# Nanobody changes at an interface with dihydrodipicolinate reductase

The target was dihydrodipicolinate reductase from Alphaproteobacteria.

Target sequence: MLNRLLSTALISFAAVHGAFAQDGAPMTTEELTSLTANGVTLTLGGAGMGYTGELALAADGTATGGAKMDNGNTLSIAGTWAIRDGQFCRTWADLDGGKEVCETWIKTSDTSVEVYNGDQMLGVNSW

Starting nanobody, numbered sequentially along the chain: EVQLVESGGGVVQPGGSLRLSCVASRIIRNLLVVAWYRQTPGNQRDWLATIIGFGPTAYADSVKGRFTVSRDNAKNTVYLQMNSLRPEDTALYYCRDERRGYWGQGTLVTVSS

Modelled complex:
């Protein structure tokens, strides 16, 4: 009963939601948790971004990965992560003086985000 | 219309320190990958250091341990801290937005007694 009514109403709303995905909206705690709960490998950067890489987020709150810069130099990323209050918070070994940094992930598609700290863009993640 | 402006260059004695700044225009918010280069007359620009917006850095062997690149997101500014300067560090220093390919105009560092 309810599903049939929702299906009829969704035709009207689905065109709006499907055609106008919420680009520019921050990922919520629930969305971040759903993405990361069973582990996920992120693509970092990409063509035209100045770097490319991968970051494997393990379900136990650890992470490993690396990036290659356009000049050919590479780096490794390792540390811990957690989801807090709508933010992806991480501590990378030997980076940021060992301080935790919390990022706001702003959706750019169903599988990609721009990453911010305050009003400064830090990078692009996709999956 | 992107404006990258280096500053902080000057004359310093060997063993001294300088901090260079690379400031982007306030309308340019997305400094994802910023690198520092230097150039001596008659030579190509040499890569020195890079910082990626989410924190990682890399350094050329010639400056590793002496130079540190850092970023202040609130000021839309990237820094190059140069310690233990040597006469061979004398050069015109540039920052570059590596994603967009924009160069600043350079700041001169002279290391001499």
């Amino acid at each position: 009963m309810l599903n049939r009514l929702l299906s009829t109403a969704l035709i009207s709303f689905a065109a709006v939601h499907g055609a106008f995905a919420q680009d520019g909206a921050p990922m919520t705690t629930e969305e971040l948790t759903s993405l990361t709960a069973n582990g996920v490998t992120l693509t970092l950067g990409g063509a035209g971004m100045g770097y490319t890489g991968e970051l494997a987020l393990a379900a136990d709150g650890t992470a490993t990965g690396g990036a290659k810069m356009d000049n050919g130099n590479t780096l490794s990323i390792a540390g811990t992560w957690a989801i807090r209050d709508g933010q992806f918070c991480r501590t990378w070994a030997d980076l940021d003086g060992g301080k935790e940094v919390c990022e706001t992930w702003i959706k750019t598609s169903d599988t990609s985000v721009e990453v911010y700290n305050g009003d400064q863009m830090l990078g692009v993640n996709s999956w | 219309e992107v404006q990258l402006v280096e500053s902080g260059g000057g004359v310093v004695q060997p063993g001294g320190s300088l901090r260079l700044s690379c400031v982007a225009s306030r309308i340019i918010r997305n400094l994802l990958v910023v690198a520092w280069y230097r150039q001596t007359p008659g030579n190509q620009r040499d890569w020195l250091a890079t910082i990626i917006g989410f924190g990682p850095t890399a350094y050329a062997d010639s400056v590793k341990g002496r130079f540190t690149v850092s970023r202040d997101n609130a000021k839309n500014t990237v820094y190059l801290q140069m310690n233990s300067l040597r006469p061979e560090d004398t050069a015109l220093y540039y920052c570059r937005d590596e994603r967009r390919g924009y160069w600043g105009q350079g700041t001169l560092v002279t290391v001499s007694s």

All structures and binding effects described here were computed, and none was measured.

## CDR2 and its neighbouring loops

The first mutant combined L32N in the binder's CDR1 with G55F and T57S in CDR2. Benchmarked against the starting design, it ranked far higher for predicted binding. Gly55 had only grazed target Leu95, whereas Phe55 lay against a largely hydrophobic patch of target Leu44, Tyr51, Gly66, Ala67, Leu75 and Ile77. Asn32 gave up most of the leucine's packing against target Met121, Leu122 and Gly123, and Ser57 lost the threonine's faint contact with target Leu75. Burial of the new ring was a plausible source of the gain, although this mutant could not separate the changes. All three were carried forward.

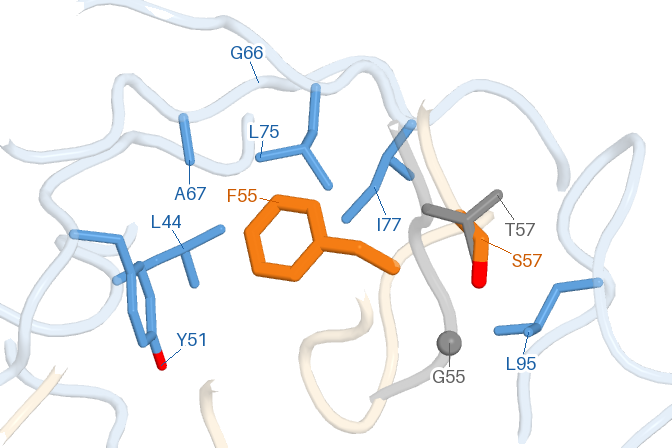
G55F and T57S near target Leu44, Tyr51, Leu75 and Ile77, with old side chains in gray, new ones in orange and target residues in blue. These views use one predicted model apiece and draw its polar contacts as dashes; only those that persist from model to model count as bonds in the text.

Next came F55G alone, which, per the model, probably lowered affinity sharply relative to the best design so far. Without the ring against the target's hydrophobic patch, the binder could not be placed reliably. Phe55 therefore appeared important in this background, and it stayed.

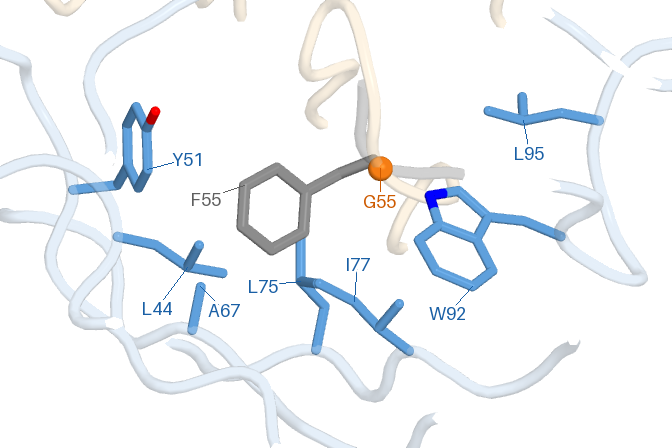
F55G beside target Leu44, Tyr51, Ala67, Leu75 and Ile77.

Given T50R, F55Y and P56D together, the model expected greatly diminished binding. Binder Thr50 had rested on target Met69, Phe55 on the hydrophobic patch, and Pro56 on target Asp94 and Leu95. The mutant had no dependable pose and was dropped. Two charges and a hydroxyl may have been costly to bury, and an aspartate near target Asp94 may have been repelled, but no single change could be blamed.

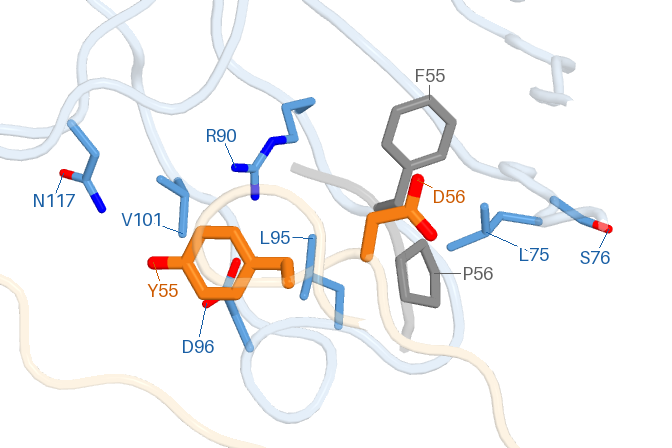
F55Y and P56D laid onto the earlier design's pose, with target Leu75, Arg90, Leu95 and Asp96.

Modeling suggested that, upon N30F, P56N and E98Y, the binder lost much of its affinity. Beforehand, binder Asn30 had brushed target Met121, Pro56 had met target Asp94 and Leu95, and Glu98 had leaned on target Met69. No trustworthy arrangement emerged afterwards. Losing proline may have loosened CDR2, or the two added rings may have lacked room. None of the changes was kept.

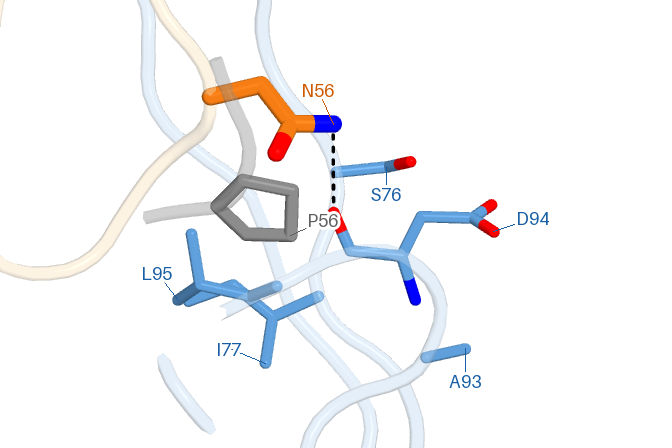
P56N near target Ser76, Ile77, Asp94 and Leu95.

## The CDR1 and CDR3 contacts and the CDR2 tip

Set against the best design so far, a mutant with N30T and R99N ranked far lower for predicted binding. Thr30 sat more closely against target Met121 than the asparagine had. In CDR3, Asn99 exchanged the arginine's packing on target Met49 for a hydrogen bond to that residue's backbone. Elsewhere, binder Phe54 left target Val115, and binder Glu98 left target Met69. The new contacts apparently did not repay the lost packing, and the pair was set aside.

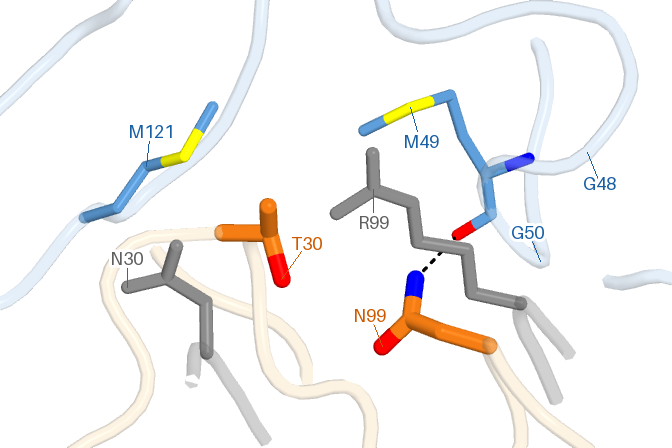
R99N and N30T with target Gly48, Met49, Gly50 and Met121.

The following mutant paired I52L with F55G. Per the model, the pair probably boosted affinity. Leu52 touched target Tyr51 and Leu75, as isoleucine had, while Gly55 abandoned the hydrophobic patch and only skimmed target Leu95. In CDR1, Asn30 and Asn32 both gained hydrogen bonds to the backbone of target Met121, and Asn30 also reached target Gln120.

Since F55G alone had fared so badly in the same background, the difference lay with I52L. Leucine branches farther from the backbone than isoleucine, which may have let CDR2 settle without a ring at position 55. Both changes were carried forward.

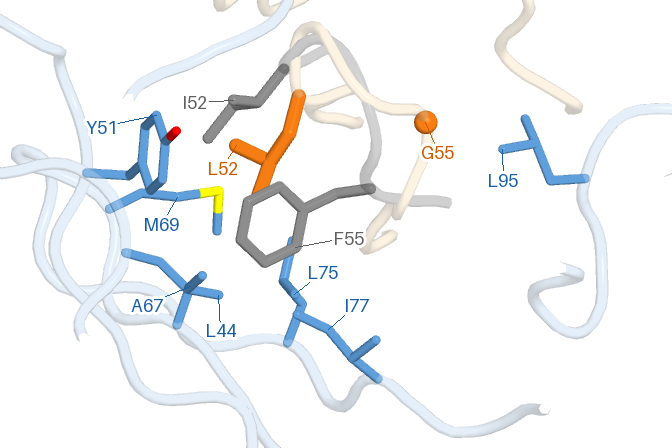
F55G and I52L among target Leu44, Tyr51, Met69, Leu75 and Leu95.

With R99F, the model expected binding to be much diminished. Binder Arg99 had lain along target Met49 and hydrogen-bonded to the backbone of target Gly48, and the phenylalanine mutant found no convincing position. Arginine offers a flexible hydrocarbon stem with a polar tip, a combination that probably suited this target loop better than a rigid ring. Arg99 was retained.

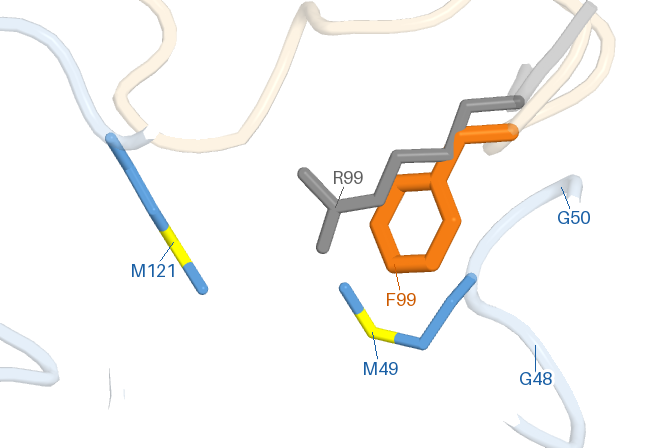
R99F beside target Gly48, Met49, Gly50 and Met121.

Modeling of V33F, G53R and F54M together suggested a large loss of affinity. Binder Val33 had contacted target Tyr51, and Gly53 had lightly touched target Leu122. Phe54 had nestled among target Leu44, Tyr51, Ile77 and Leu122, with its backbone hydrogen-bonded to target Arg90 and to the backbone of Leu122. The mutant's placement was uncertain. Crowding at the two enlarged positions and loss of the well-packed Phe54 ring were both possible causes, and all three changes were discarded.

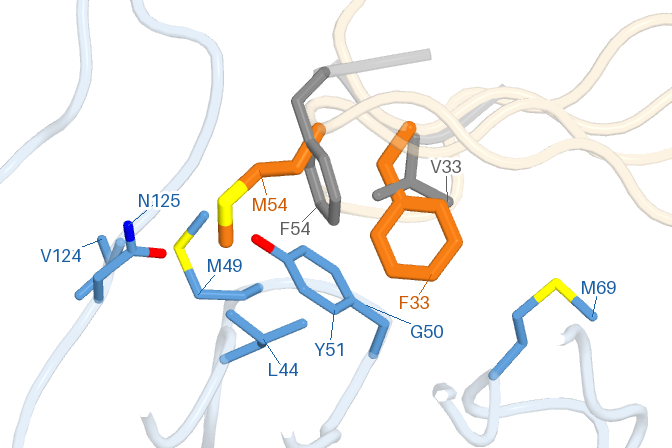
F54M and V33F laid onto the earlier design's pose, with target Leu44, Met49, Tyr51 and Met69.

Compared with the best design so far, the R99E mutant ranked far lower for computed binding. Glu99 still lay against target Met49, but its carboxylate could not donate the arginine's hydrogen bond to target Gly48. CDR1 suffered too: Asn30 no longer packed against target Met121, and Asn32 lost its bonds to the backbone of target Met121 and Leu122. Contact with Met49 thus seemed insufficient by itself, and arginine stayed.

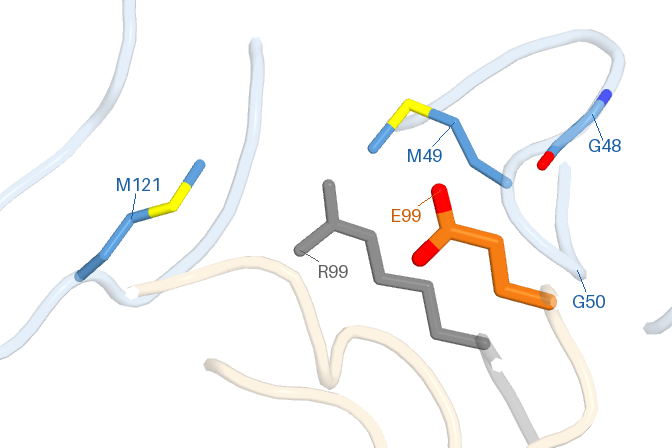
R99E with target Gly48, Met49, Gly50 and Met121.

According to the model, E98D probably raised affinity for the target. Binder Glu98 had made glancing contact with target Gly50 and Asp70, while the shorter Asp98 just reached target Asn71. Binder Asn32 gained packing against target Met49, and Val33 against target Gly50, although Asn30 left target Gln120 and Phe54 lost its backbone bond with target Leu122. The residue's own contacts did not explain the gain, which may have come from a small shift in how the loops sat. E98D was carried forward.

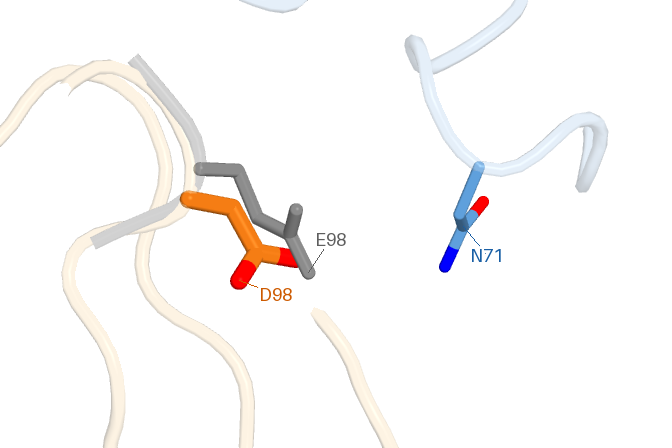
E98D next to target Asn71.

## CDR2 against target Met69 and Leu75

Given L52Y, the model expected much weaker binding. In the best design so far, Leu52 fitted among target Tyr51, Met69 and Leu75, whereas tyrosine left the binder without a credible pose. The space probably could not take a larger ring with a polar hydroxyl. Together with the isoleucine comparison, this pointed to a site sensitive to shape, and Leu52 was kept.

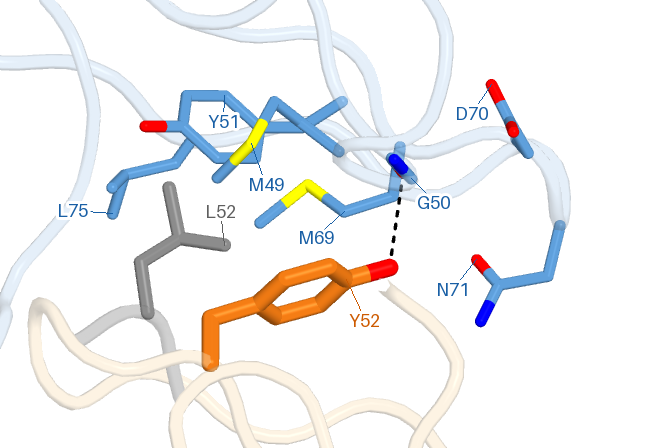
L52Y among target Tyr51, Met69, Asn71 and Leu75.

Upon T50A, F54Y and P56Y, modeling suggested that the binder lost a great deal of affinity. Thr50 had touched target Met69. Phe54 had been seated against target Leu44, Tyr51, Ile77, Trp92 and Leu122, and Pro56 against target Leu75, Ile77, Trp92 and Leu95. The mutant could not be positioned with confidence and was dropped. Two tyrosines may have overfilled this hydrophobic surface, though their effects could not be separated from the trimming of position 50.

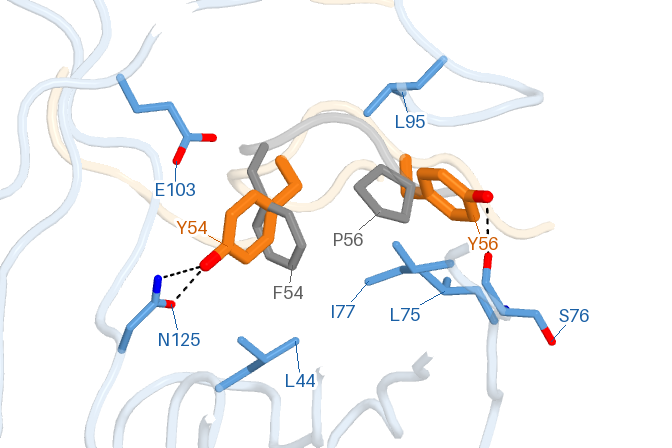
F54Y and P56Y near target Leu44, Leu75, Ile77 and Leu95.

Benchmarked against the best design so far, T50I ranked far lower for predicted binding. Threonine and isoleucine both rested on target Met69, and no other contact changed, so the contacts left the result unexplained. Threonine's smaller size or its hydroxyl may have mattered, and it was retained.

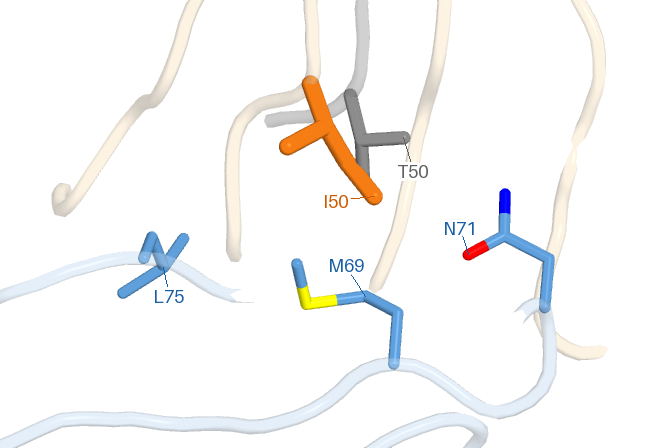
T50I beside target Met69, Asn71 and Leu75.

## Around target Leu122 and Leu95

N32L restored the starting residue in CDR1 and, per the model, probably increased affinity. Asn32 had touched target Met49 and hydrogen-bonded to the backbone of target Met121 and Leu122. Leu32 kept the Met49 contact and replaced those bonds with packing across target Met121, Leu122 and Gly123. Meanwhile, binder Arg99 traded its hydrogen bond to target Gly48 for packing, and Phe54 left target Leu122. Covering this nonpolar stretch may have been worth more than hydrogen bonds that compete with water. The change was carried forward.

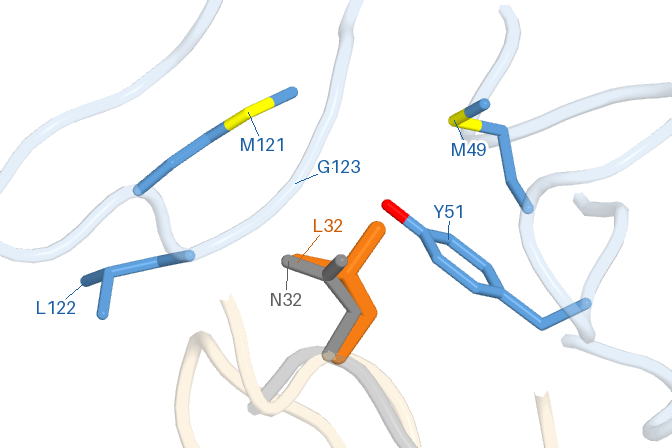
N32L with target Met49, Tyr51, Met121, Leu122 and Gly123.

For G53E, the model expected severely diminished binding. Binder Gly53 had been only just in contact with target Leu122, and the glutamate mutant gave no reliable pose. The loop may have needed glycine's backbone freedom, or there may have been no room for a charged side chain. Either reading fitted the earlier mutant containing G53R. Glycine stayed.

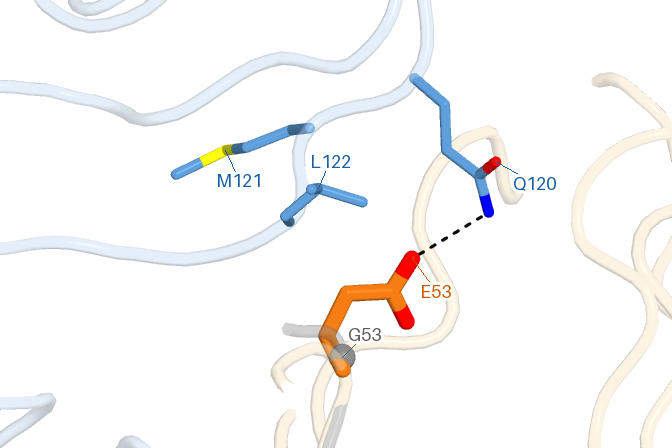
G53E near target Gln120, Met121 and Leu122.

Modeling suggested that, upon Y59Q, the binder retained about the same affinity. Tyr59 had leaned on target Leu95, while Gln59 made no lasting target contact, and the binder's framework Asn73 lost its packing against target Gln120. These contacts seemed to contribute little. With no gain to show, the change was not adopted.

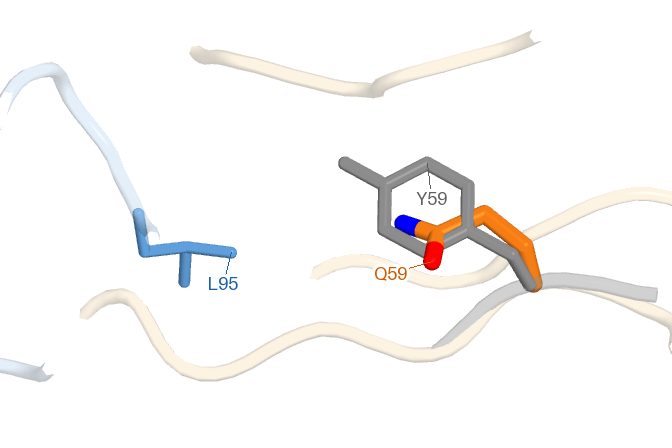
Y59Q beside target Leu95.

## The whole interface

The best design overall was the one obtained with N32L. Positions 32 and 55 had returned to their original residues, so it differed from the start only by I52L, T57S and E98D. It ranked far above the start for predicted binding, and its interface was modelled with confidence.

Final sequence: EVQLVESGGGVVQPGGSLRLSCVASRIIRNLLVVAWYRQTPGNQRDWLATILGFGPSAYADSVKGRFTVSRDNAKNTVYLQMNSLRPEDTALYYCRDDRRGYWGQGTLVTVSS

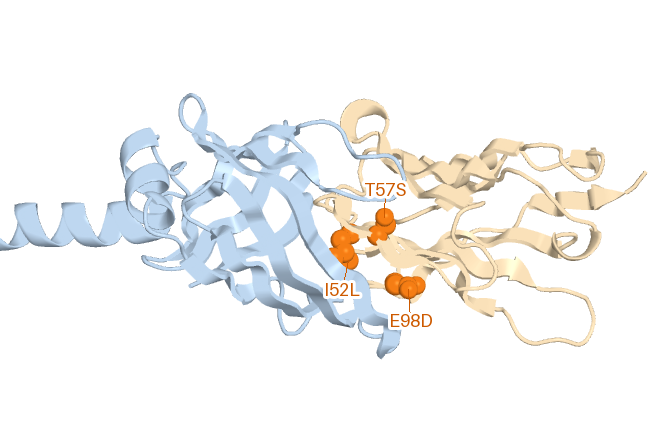
The final complex, with the target in pale blue, the binder in pale orange and the side chains that differ from the start as orange spheres.

The predictions favored a closely fitted hydrophobic CDR2. Leu52 lay against target Tyr51 and Leu75, and Pro56 against target Leu75, Ile77 and Trp92. Between them, Phe54 met target Leu44, Tyr51, Ile77 and Trp92, with backbone hydrogen bonds to target Arg90 and Trp92. Phe54 and Pro56 were only ever replaced alongside other changes, so their individual importance was inferred. Threonine was preferred at binder position 50, beside target Met69, and glycine at 53. A phenylalanine at 55 helped alongside Ile52, but glycine served once Leu52 was present.

Outside CDR2, the predictions favored leucine at binder position 32 over target Met121 to Gly123, arginine at 99 along target Gly48 to Gly50, and aspartate rather than glutamate at 98. The final model also held a salt bridge between binder Arg29 and target Asp119, which no mutant tested, while Tyr59 appeared replaceable. The predictions argued against adding bulk or charge at positions 50, 52 and 53, against replacing Arg99 with a ring or an acid, and against combinations that disturbed Phe54 or Pro56.